# Side-chain replacements in a nanobody against Alishewanella TonB

The target is the energy transducer TonB from Alishewanella, and the sequence used may represent a single domain of the protein. The binding site combines a largely hydrophobic stretch of tryptophan, leucine and proline with nearby strand residues and a few polar and acidic side chains.

Target sequence: MEEARAGGEGCATIEYVVTPDYQLHDVVALDASNRFFAREAKAAILKWQWQQLPAGLLTEPVKLQTRFEFCLETVEGRCDPEQLNARTQCRGDDMLPAVGYRVLVRS

Starting nanobody (VHH) sequence: EVQLVESGGGVVQPGGSLRLSCVASRITASLPVMAWYRQTPGNQRDWLATIMTGVPPKYADSVKGRFTVSRDNAKNTVYLQMNSLRPEDTALYYCRDVLRNYWGQGTLVTVSS

In silico complex, binder last:
Amino acid sequence: MEEARAGGEGCATIEYVVTPDYQLHDVVALDASNRFFAREAKAAILKWQWQQLPAGLLTEPVKLQTRFEFCLETVEGRCDPEQLNARTQCRGDDMLPAVGYRVLVRS
Amino acid sequence: EVQLVESGGGVVQPGGSLRLSCVASRITASLPVMAWYRQTPGNQRDWLATIMTGVPPKYADSVKGRFTVSRDNAKNTVYLQMNSLRPEDTALYYCRDVLRNYWGQGTLVTVSS
């Protein structure tokens, strides 16, 4: 782990297009609390198991939107979905929490 | 992380019906892609159906016309309606968040006289 101060809380909302061959296109941060969280959210989406989708599920490109809420569980219950969803900095109803429980991660 | 919990399994006679539920927790919105699988002892998990928002569901040939997958986004729940059940449908049924590779614990379905 790098010594630089790392970890923290933030959010990002990523819009992306998935084609029938399960390639991602037009991956864009619509909202982000800063560029680090936008980059982390994009990286996560690109690492999802797109190739595990069944052949022929998509007949045309589909546009998707995913909101990430990066949170540190410094107090029990702080990172519950109800609490994270109430935050307003990043848009989107399709919210995925990214919860950390330990000493801050350095960038 | 997402937690998935299946329910609705049980014992039913051939020709009967069951509806399985898969409740997703630790999120506040619909899951992008969910799938149902089943497994018999000694075998790999068999894919049955996939549902993705905005596209028609896709089914394995073995269940097409008998099984229907659906979702209720307000409840973060995906359903598998199983009709015209046969003894070979006896298995442990799992739901899966496909893109993130989360699995539930499974719910047992037994089809017998």

Residues are numbered sequentially along each chain, not by an antibody scheme. All structures and binding changes are computational predictions, not measurements.

In the starting design, CDR3 lies against target W48, Q49, W50, Q52 and L53, while CDR2 covers target P54 through L58. CDR1 reaches target P81, N85, D94 and M95. Each variant is built on and compared with the current lead, initially the starting design.

## 1. I27V and V33E

Under I27V and V33E, predicted affinity for the target holds about steady. In CDR1, I27 only grazes target P81, L96 and P97, whereas the smaller valine rests against P97. Glutamate at 33 keeps the contact with target L53, presumably through its methylene groups, and binder M52 loses target L58. Neither replacement is carried forward.

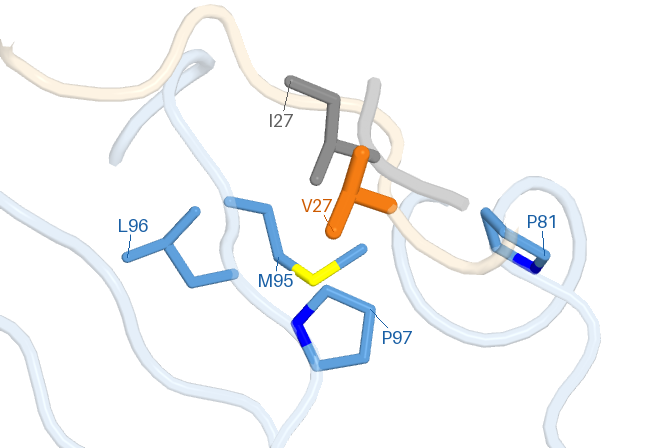
I27V is shown with the old side chain in gray, the new one in orange, and target P81, M95, L96 and P97 in blue. Each close-up shows one of several predicted models, with close polar atoms joined by dashes; only those that persist from model to model count as bonds in the text.

## 2. T50A and V98I

The T50A and V98I variant is predicted to bind the target better. In CDR2, alanine at 50 retains target L57 but gives up P54, and binder V55 loses its own contact with L57. In CDR3, isoleucine meets target Q52 and L53, as valine does. Its extra carbon may fill that space more completely, although the two effects cannot be separated. This variant becomes the current lead.

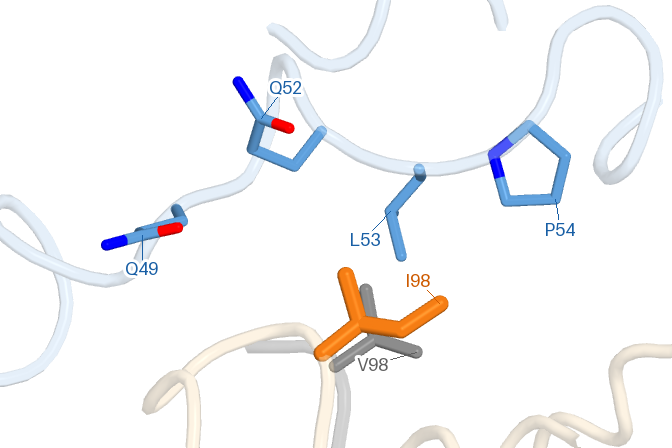
V98I is shown beside target Q49, Q52, L53 and P54.

## 3. I27A and R96D

Against the target, the I27A and R96D form is predicted to perform worse than the current lead. Alanine at 27 trades light contacts with target P81, M95, L96 and P97 for a closer one with P97 alone. In CDR3, R96 brushes target Q49 and Q52, while the shorter, oppositely charged aspartate finds no lasting partner. Binder N101 also loses target Q49. Reduced reach at either position may contribute, and both replacements are dropped.

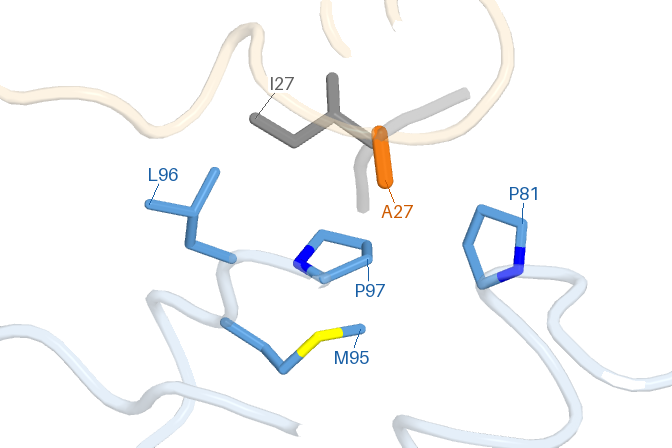
I27A is shown near target P81, M95, L96 and P97.

## 4. T28D and K58E

With T28D and K58E, the binder is expected to hold the target far less firmly. T28 in CDR1 lies against target P81 and N85, but aspartate only skims P97, and neighbouring binder A29 loses target D94. At 58 in CDR2, glutamate keeps target L57 and loses G56. New contacts from binder S30 and P32 do not compensate. Added negative charge may be unfavorable near hydrophobic surface or target D93 and D94. The current lead stands.

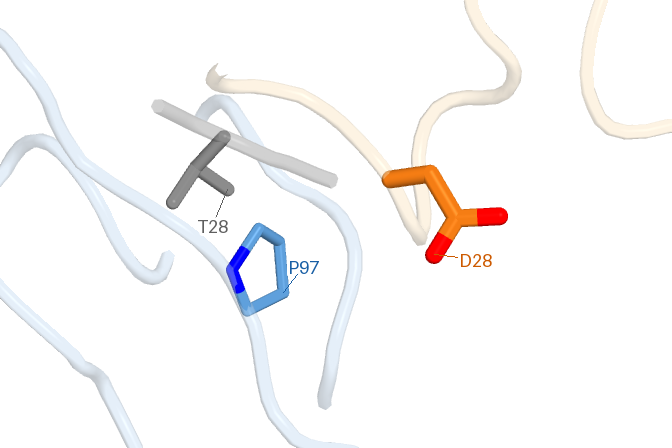
T28D is shown near target P97, with the old binder laid onto the new pose.

## 5. R96Y and I98V

Under R96Y and I98V, computed affinity drops sharply. Tyrosine at 96 engages target Q52 more closely than arginine does, while valine at 98 keeps target L53 but loses Q52. The binder repositions, gaining some contacts but separating its M52, K58 and L99 from target L57, G56 and L53, respectively. The ring may crowd CDR3, or the smaller valine may support it less well. Neither is kept.

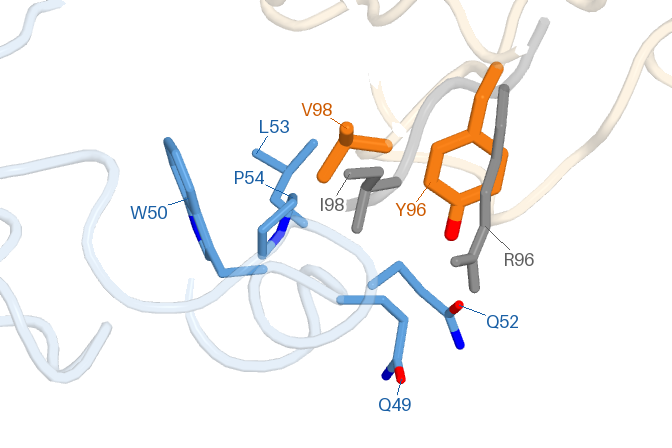
I98V and R96Y are shown with target Q49, W50, Q52, L53 and P54.

## 6. I98F

The I98F variant is predicted to bind the target far worse. Isoleucine sits against target Q52 and L53, whereas phenylalanine meets L53 and P54. The decline comes despite new hydrogen bonds from binder K58 to the target G56 backbone and from binder R96 to target Q52. A compact aliphatic group appears to fit here better than a broad, rigid ring, and I98 stays.

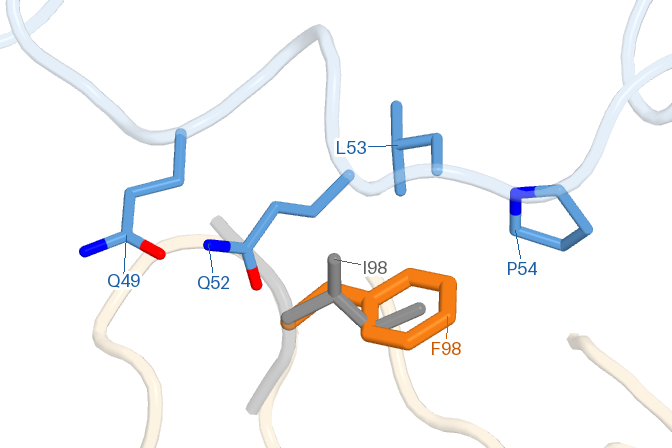
I98F is shown beside target Q49, Q52, L53 and P54.

## 7. K58F and R96Y

Against the target, the K58F and R96Y form is modelled as performing far worse than the current lead. Phenylalanine at 58 retains target L57 without G56, and tyrosine at 96 lacks even arginine's light contacts with target Q49 and Q52. The binder settles differently, and its T28, A29 and V55 lose target P81, D94 and L58, respectively. Both variants containing R96Y move and fare poorly, which casts suspicion on tyrosine without isolating it. The pair is discarded.

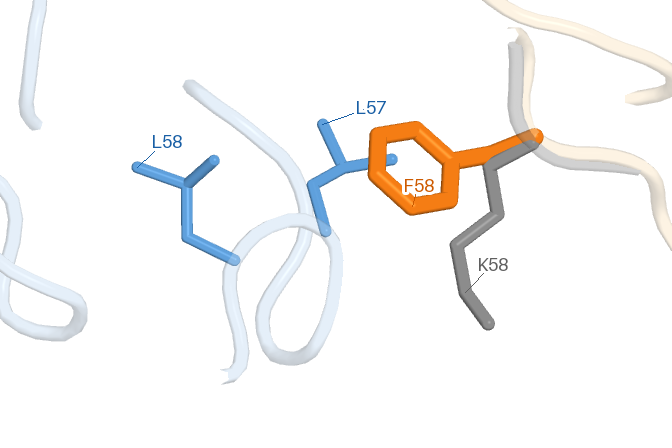
K58F is shown with target L57 and L58, with the old binder superimposed on the new pose.

## 8. L99Q and R100T

With L99Q and R100T, the binder is predicted to hold the target much less firmly. L99 in CDR3 nestles among target W48, W50 and L53 and shares a backbone hydrogen bond with Q49. Glutamine contacts target W48 and L96 and lacks that bond. Threonine at 100 exchanges arginine's contacts with target W48 and L96 for a glancing one with Q49. The binder moves, gaining a salt bridge between its R26 and target E73, but the new side chains probably cover this hydrophobic patch poorly. Neither is retained.

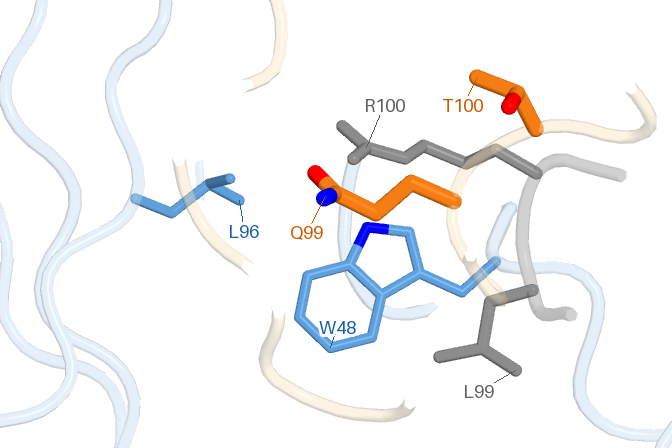
L99Q and R100T are shown with target W48 and L96, with the old binder laid onto the new pose.

## 9. A50T and R100Q

Under A50T and R100Q, predicted affinity goes down. Restoring threonine at 50 recovers the contact with target P54 alongside L57. Glutamine at 100 keeps target W48 but, being shorter than arginine, may be unable to reach L96, which it loses. Either replacement could be responsible, and the current lead is unchanged.

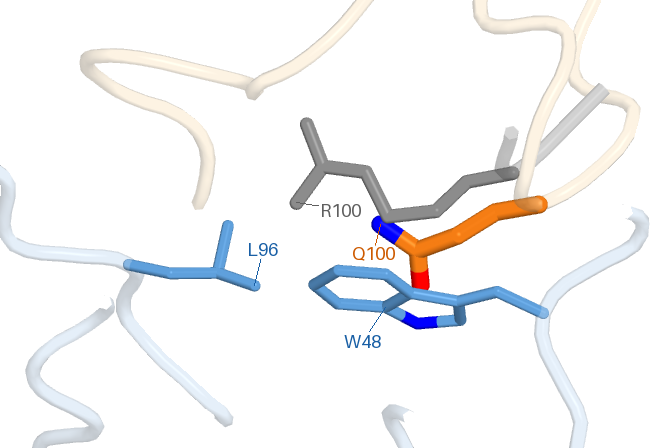
R100Q is shown beside target W48 and L96.

## 10. R100K

The R100K variant is expected to bind the target worse. Lysine preserves the positive charge and the contact with target W48 but loses L96, and binder N101 parts from target Q49. Charge alone therefore seems insufficient. Arginine's length and flat guanidinium group may better suit this surface, and R100 stays.

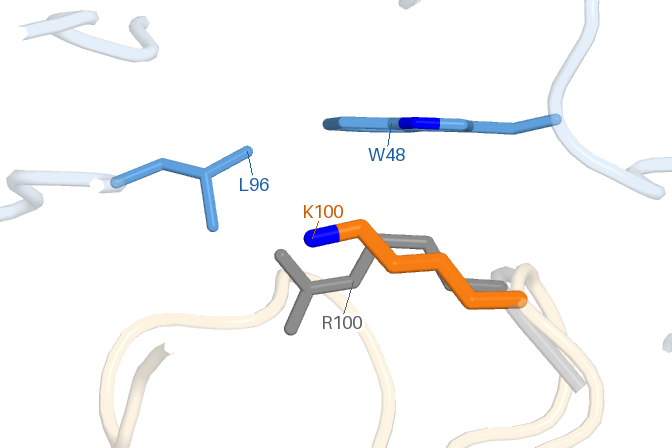
R100K is shown with target W48 and L96.

## 11. P32T

Against the target, the P32T form is predicted to perform on a par with the current lead. This CDR1 proline has no persistent target partner, and threonine only brushes target L64, while binder A29 loses target D94. The position seems to contribute little in this arrangement of the loop. Proline is retained.

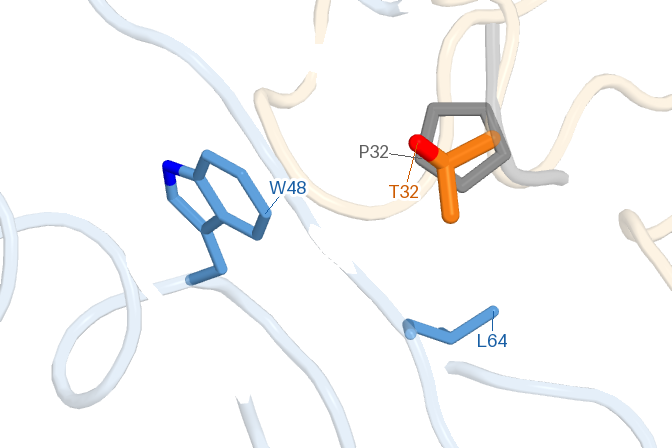
P32T is shown near target W48 and L64.

## 12. L99M and R100I

With L99M and R100I, the modelled binder holds the target far less firmly. Methionine preserves leucine's contacts with target W48, W50 and L53 and the backbone bond to Q49, and also leans against Q49. Isoleucine at 100 loses both target W48 and L96. The contacts point toward position 100, in keeping with its other replacements, although methionine's flexibility could also carry a cost. Both are dropped.

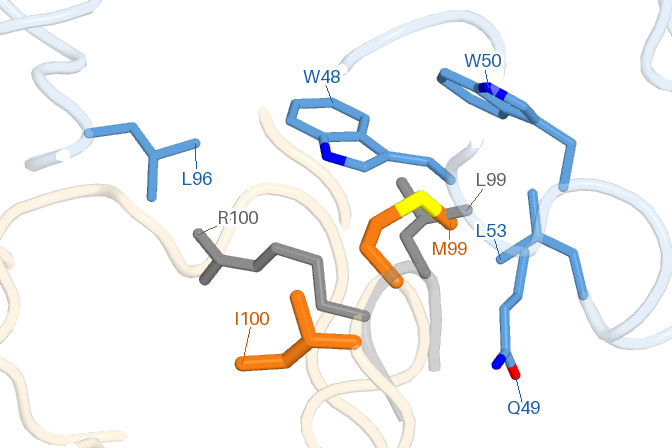
L99M and R100I are shown with target W48, Q49, W50, L53 and L96.

## 13. S30G and M52F

Under S30G and M52F, computed affinity goes up. S30 in CDR1 only grazes target D94, whereas the glycine backbone forms hydrogen bonds with target T66 and the M95 backbone. In CDR2, M52 lies on target L57 and L58, while phenylalanine reaches a hydrophobic cluster of target W50, L58, V62 and L64.

Binder P32 gains target W48 and L64, and binder T53 also meets L64, although binder R100 and N101 lose target L96 and Q49, respectively. Glycine plausibly lets its loop approach more closely while the ring fills a nonpolar hollow, but their shares are unresolved. This variant becomes the current lead.

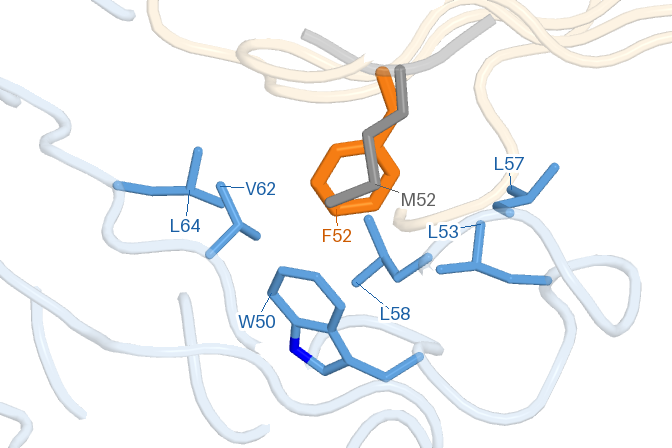
M52F is shown among target W50, L53, L57, L58, V62 and L64.

## 14. G30S and F52L

The G30S and F52L variant is predicted to bind the target worse. Serine loses the hydrogen bonds to target T66 and M95 and returns to a faint contact with D94. Leucine, like the original methionine, meets only target L57 and L58, and binder P32 and T53 lose target L64. Hydrophobicity without the ring's size and shape seems insufficient to reach the cluster. G30 and F52 stay.

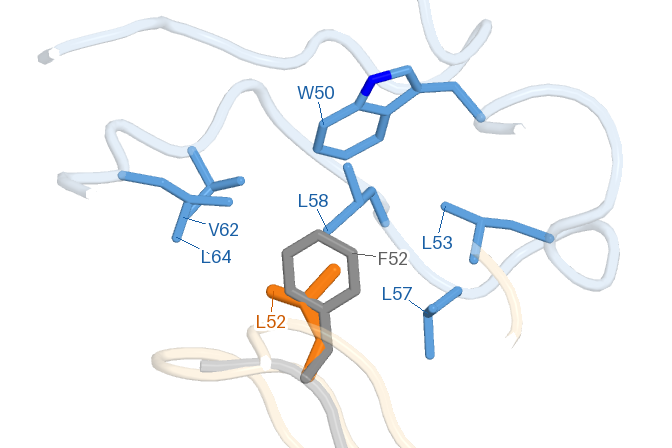
F52L is shown with target W50, L53, L57, L58, V62 and L64.

## 15. G30P and F52M

Against the target, the G30P and F52M form is expected to perform far worse than the current lead. Proline loses glycine's bonds to target T66 and M95 and merely skims D94, perhaps because it restricts the backbone and has no amide hydrogen to donate. Methionine falls back to target L57 and L58, while binder P32 and T53 lose target W48 and L64, respectively. Neither replacement is kept.

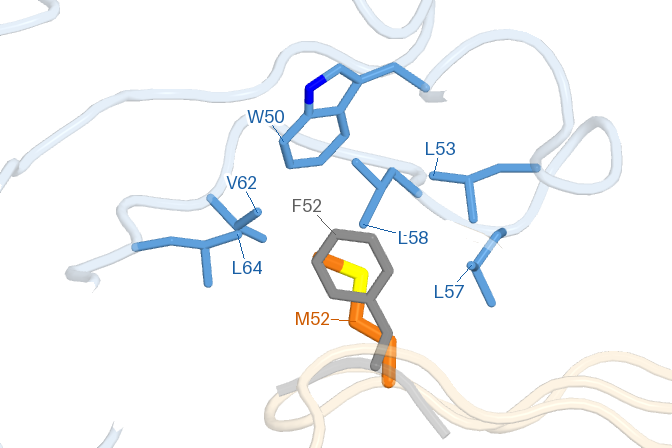
F52M is shown beside target W50, L53, L57, L58, V62 and L64.

## 16. F52H

With F52H, the binder is predicted to hold the target much less firmly. Histidine maintains none of phenylalanine's contacts with target W50, L58, V62 and L64. The binder changes position, its G30 loses the bond to target T66, and its P32 and T53 leave target L64. A polar ring is probably costly to bury here, and the wider losses suggest that F52 helps seat CDR1 as well. Phenylalanine stays.

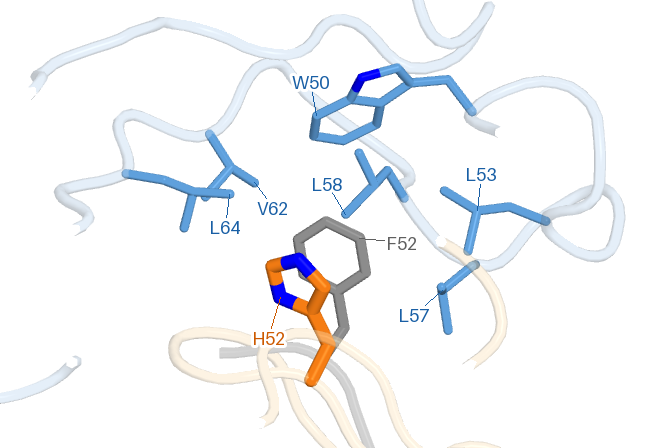
F52H is shown with target W50, L53, L57, L58, V62 and L64.

## 17. T28L

Under T28L, predicted affinity goes up. Both threonine and leucine make only marginal contact with target M95 and L96, so direct contacts do not explain the gain. Elsewhere, binder A29 forms a backbone hydrogen bond with target M95, and binder R100 regains target L96. Leucine may act indirectly by adjusting how CDR1 lies along this strand. This variant becomes the current lead.

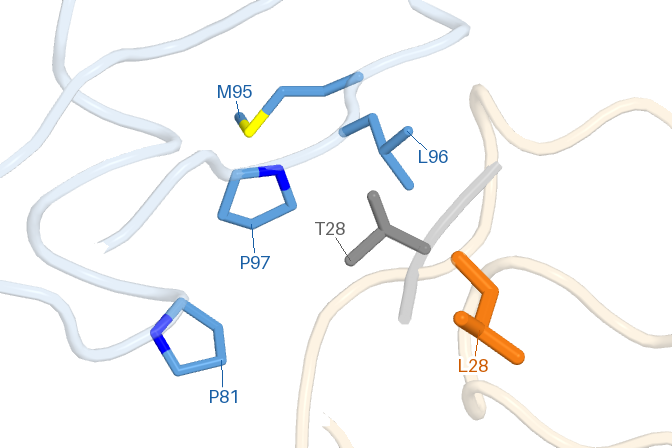
T28L is shown near target P81, M95, L96 and P97.

## 18. L28F and T53P

The L28F and T53P variant is predicted to bind the target far worse. Phenylalanine at 28 loses leucine's light contacts with target M95 and L96. Nearby, binder R26 loses target V99, and binder I27 loses target P81 and M95. Proline at 53 keeps threonine's contact with target L64. The ring may displace CDR1, or proline may strain CDR2, and neither is carried forward.

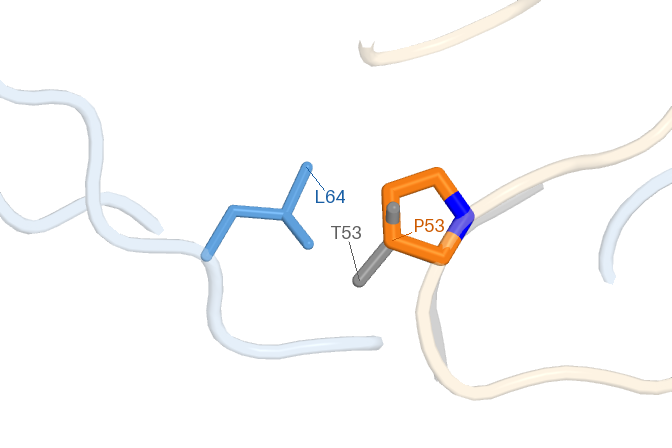
T53P is shown beside target L64.

## Final design and target preferences

The best design is variant 17, which carries T28L, S30G, T50A, M52F and V98I and is predicted to bind far better than the starting nanobody. Its interface is modelled with confidence.

Final sequence: EVQLVESGGGVVQPGGSLRLSCVASRILAGLPVMAWYRQTPGNQRDWLAAIFTGVPPKYADSVKGRFTVSRDNAKNTVYLQMNSLRPEDTALYYCRDILRNYWGQGTLVTVSS

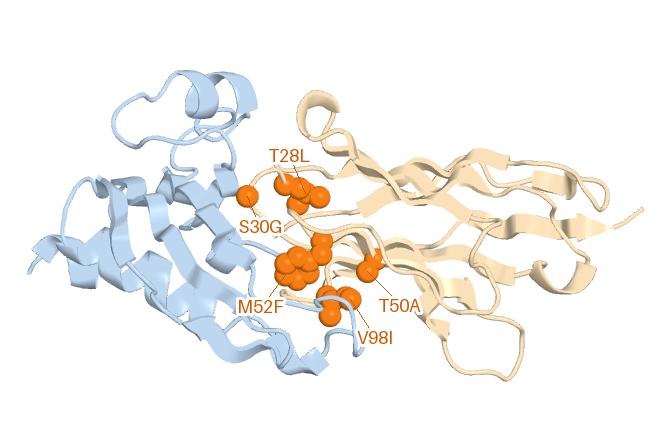
The final complex is shown with the target in pale blue, the binder in pale orange, and side chains that differ from the start as orange spheres.

The predictions favor closely fitted hydrophobic side chains at the center of the interface. These are phenylalanine at binder 52 against target W50, L58, V62 and L64, isoleucine at 98 against target Q52 and L53, and leucine at 99 against target W48, W50 and L53. Arginine at binder 100 is the only residue tried there that spans target W48 and L96. Alanine suits binder 50, although its benefit is not separated from that of I98.

In CDR1, the predictions favor leucine at 28 and glycine at 30, with the A29 and G30 backbones bonding to target M95. Binder R26 adds a salt bridge to target E73, and binder I27 and P32 supply nonpolar contacts.

The predictions disfavor histidine at binder 52, phenylalanine at 98 and even the conservative lysine at 100. Paired replacements argue less directly against aspartate or phenylalanine at 28, proline at 30 or 53, nonaromatic side chains at 52, and the tested departures from K58, R96 and L99.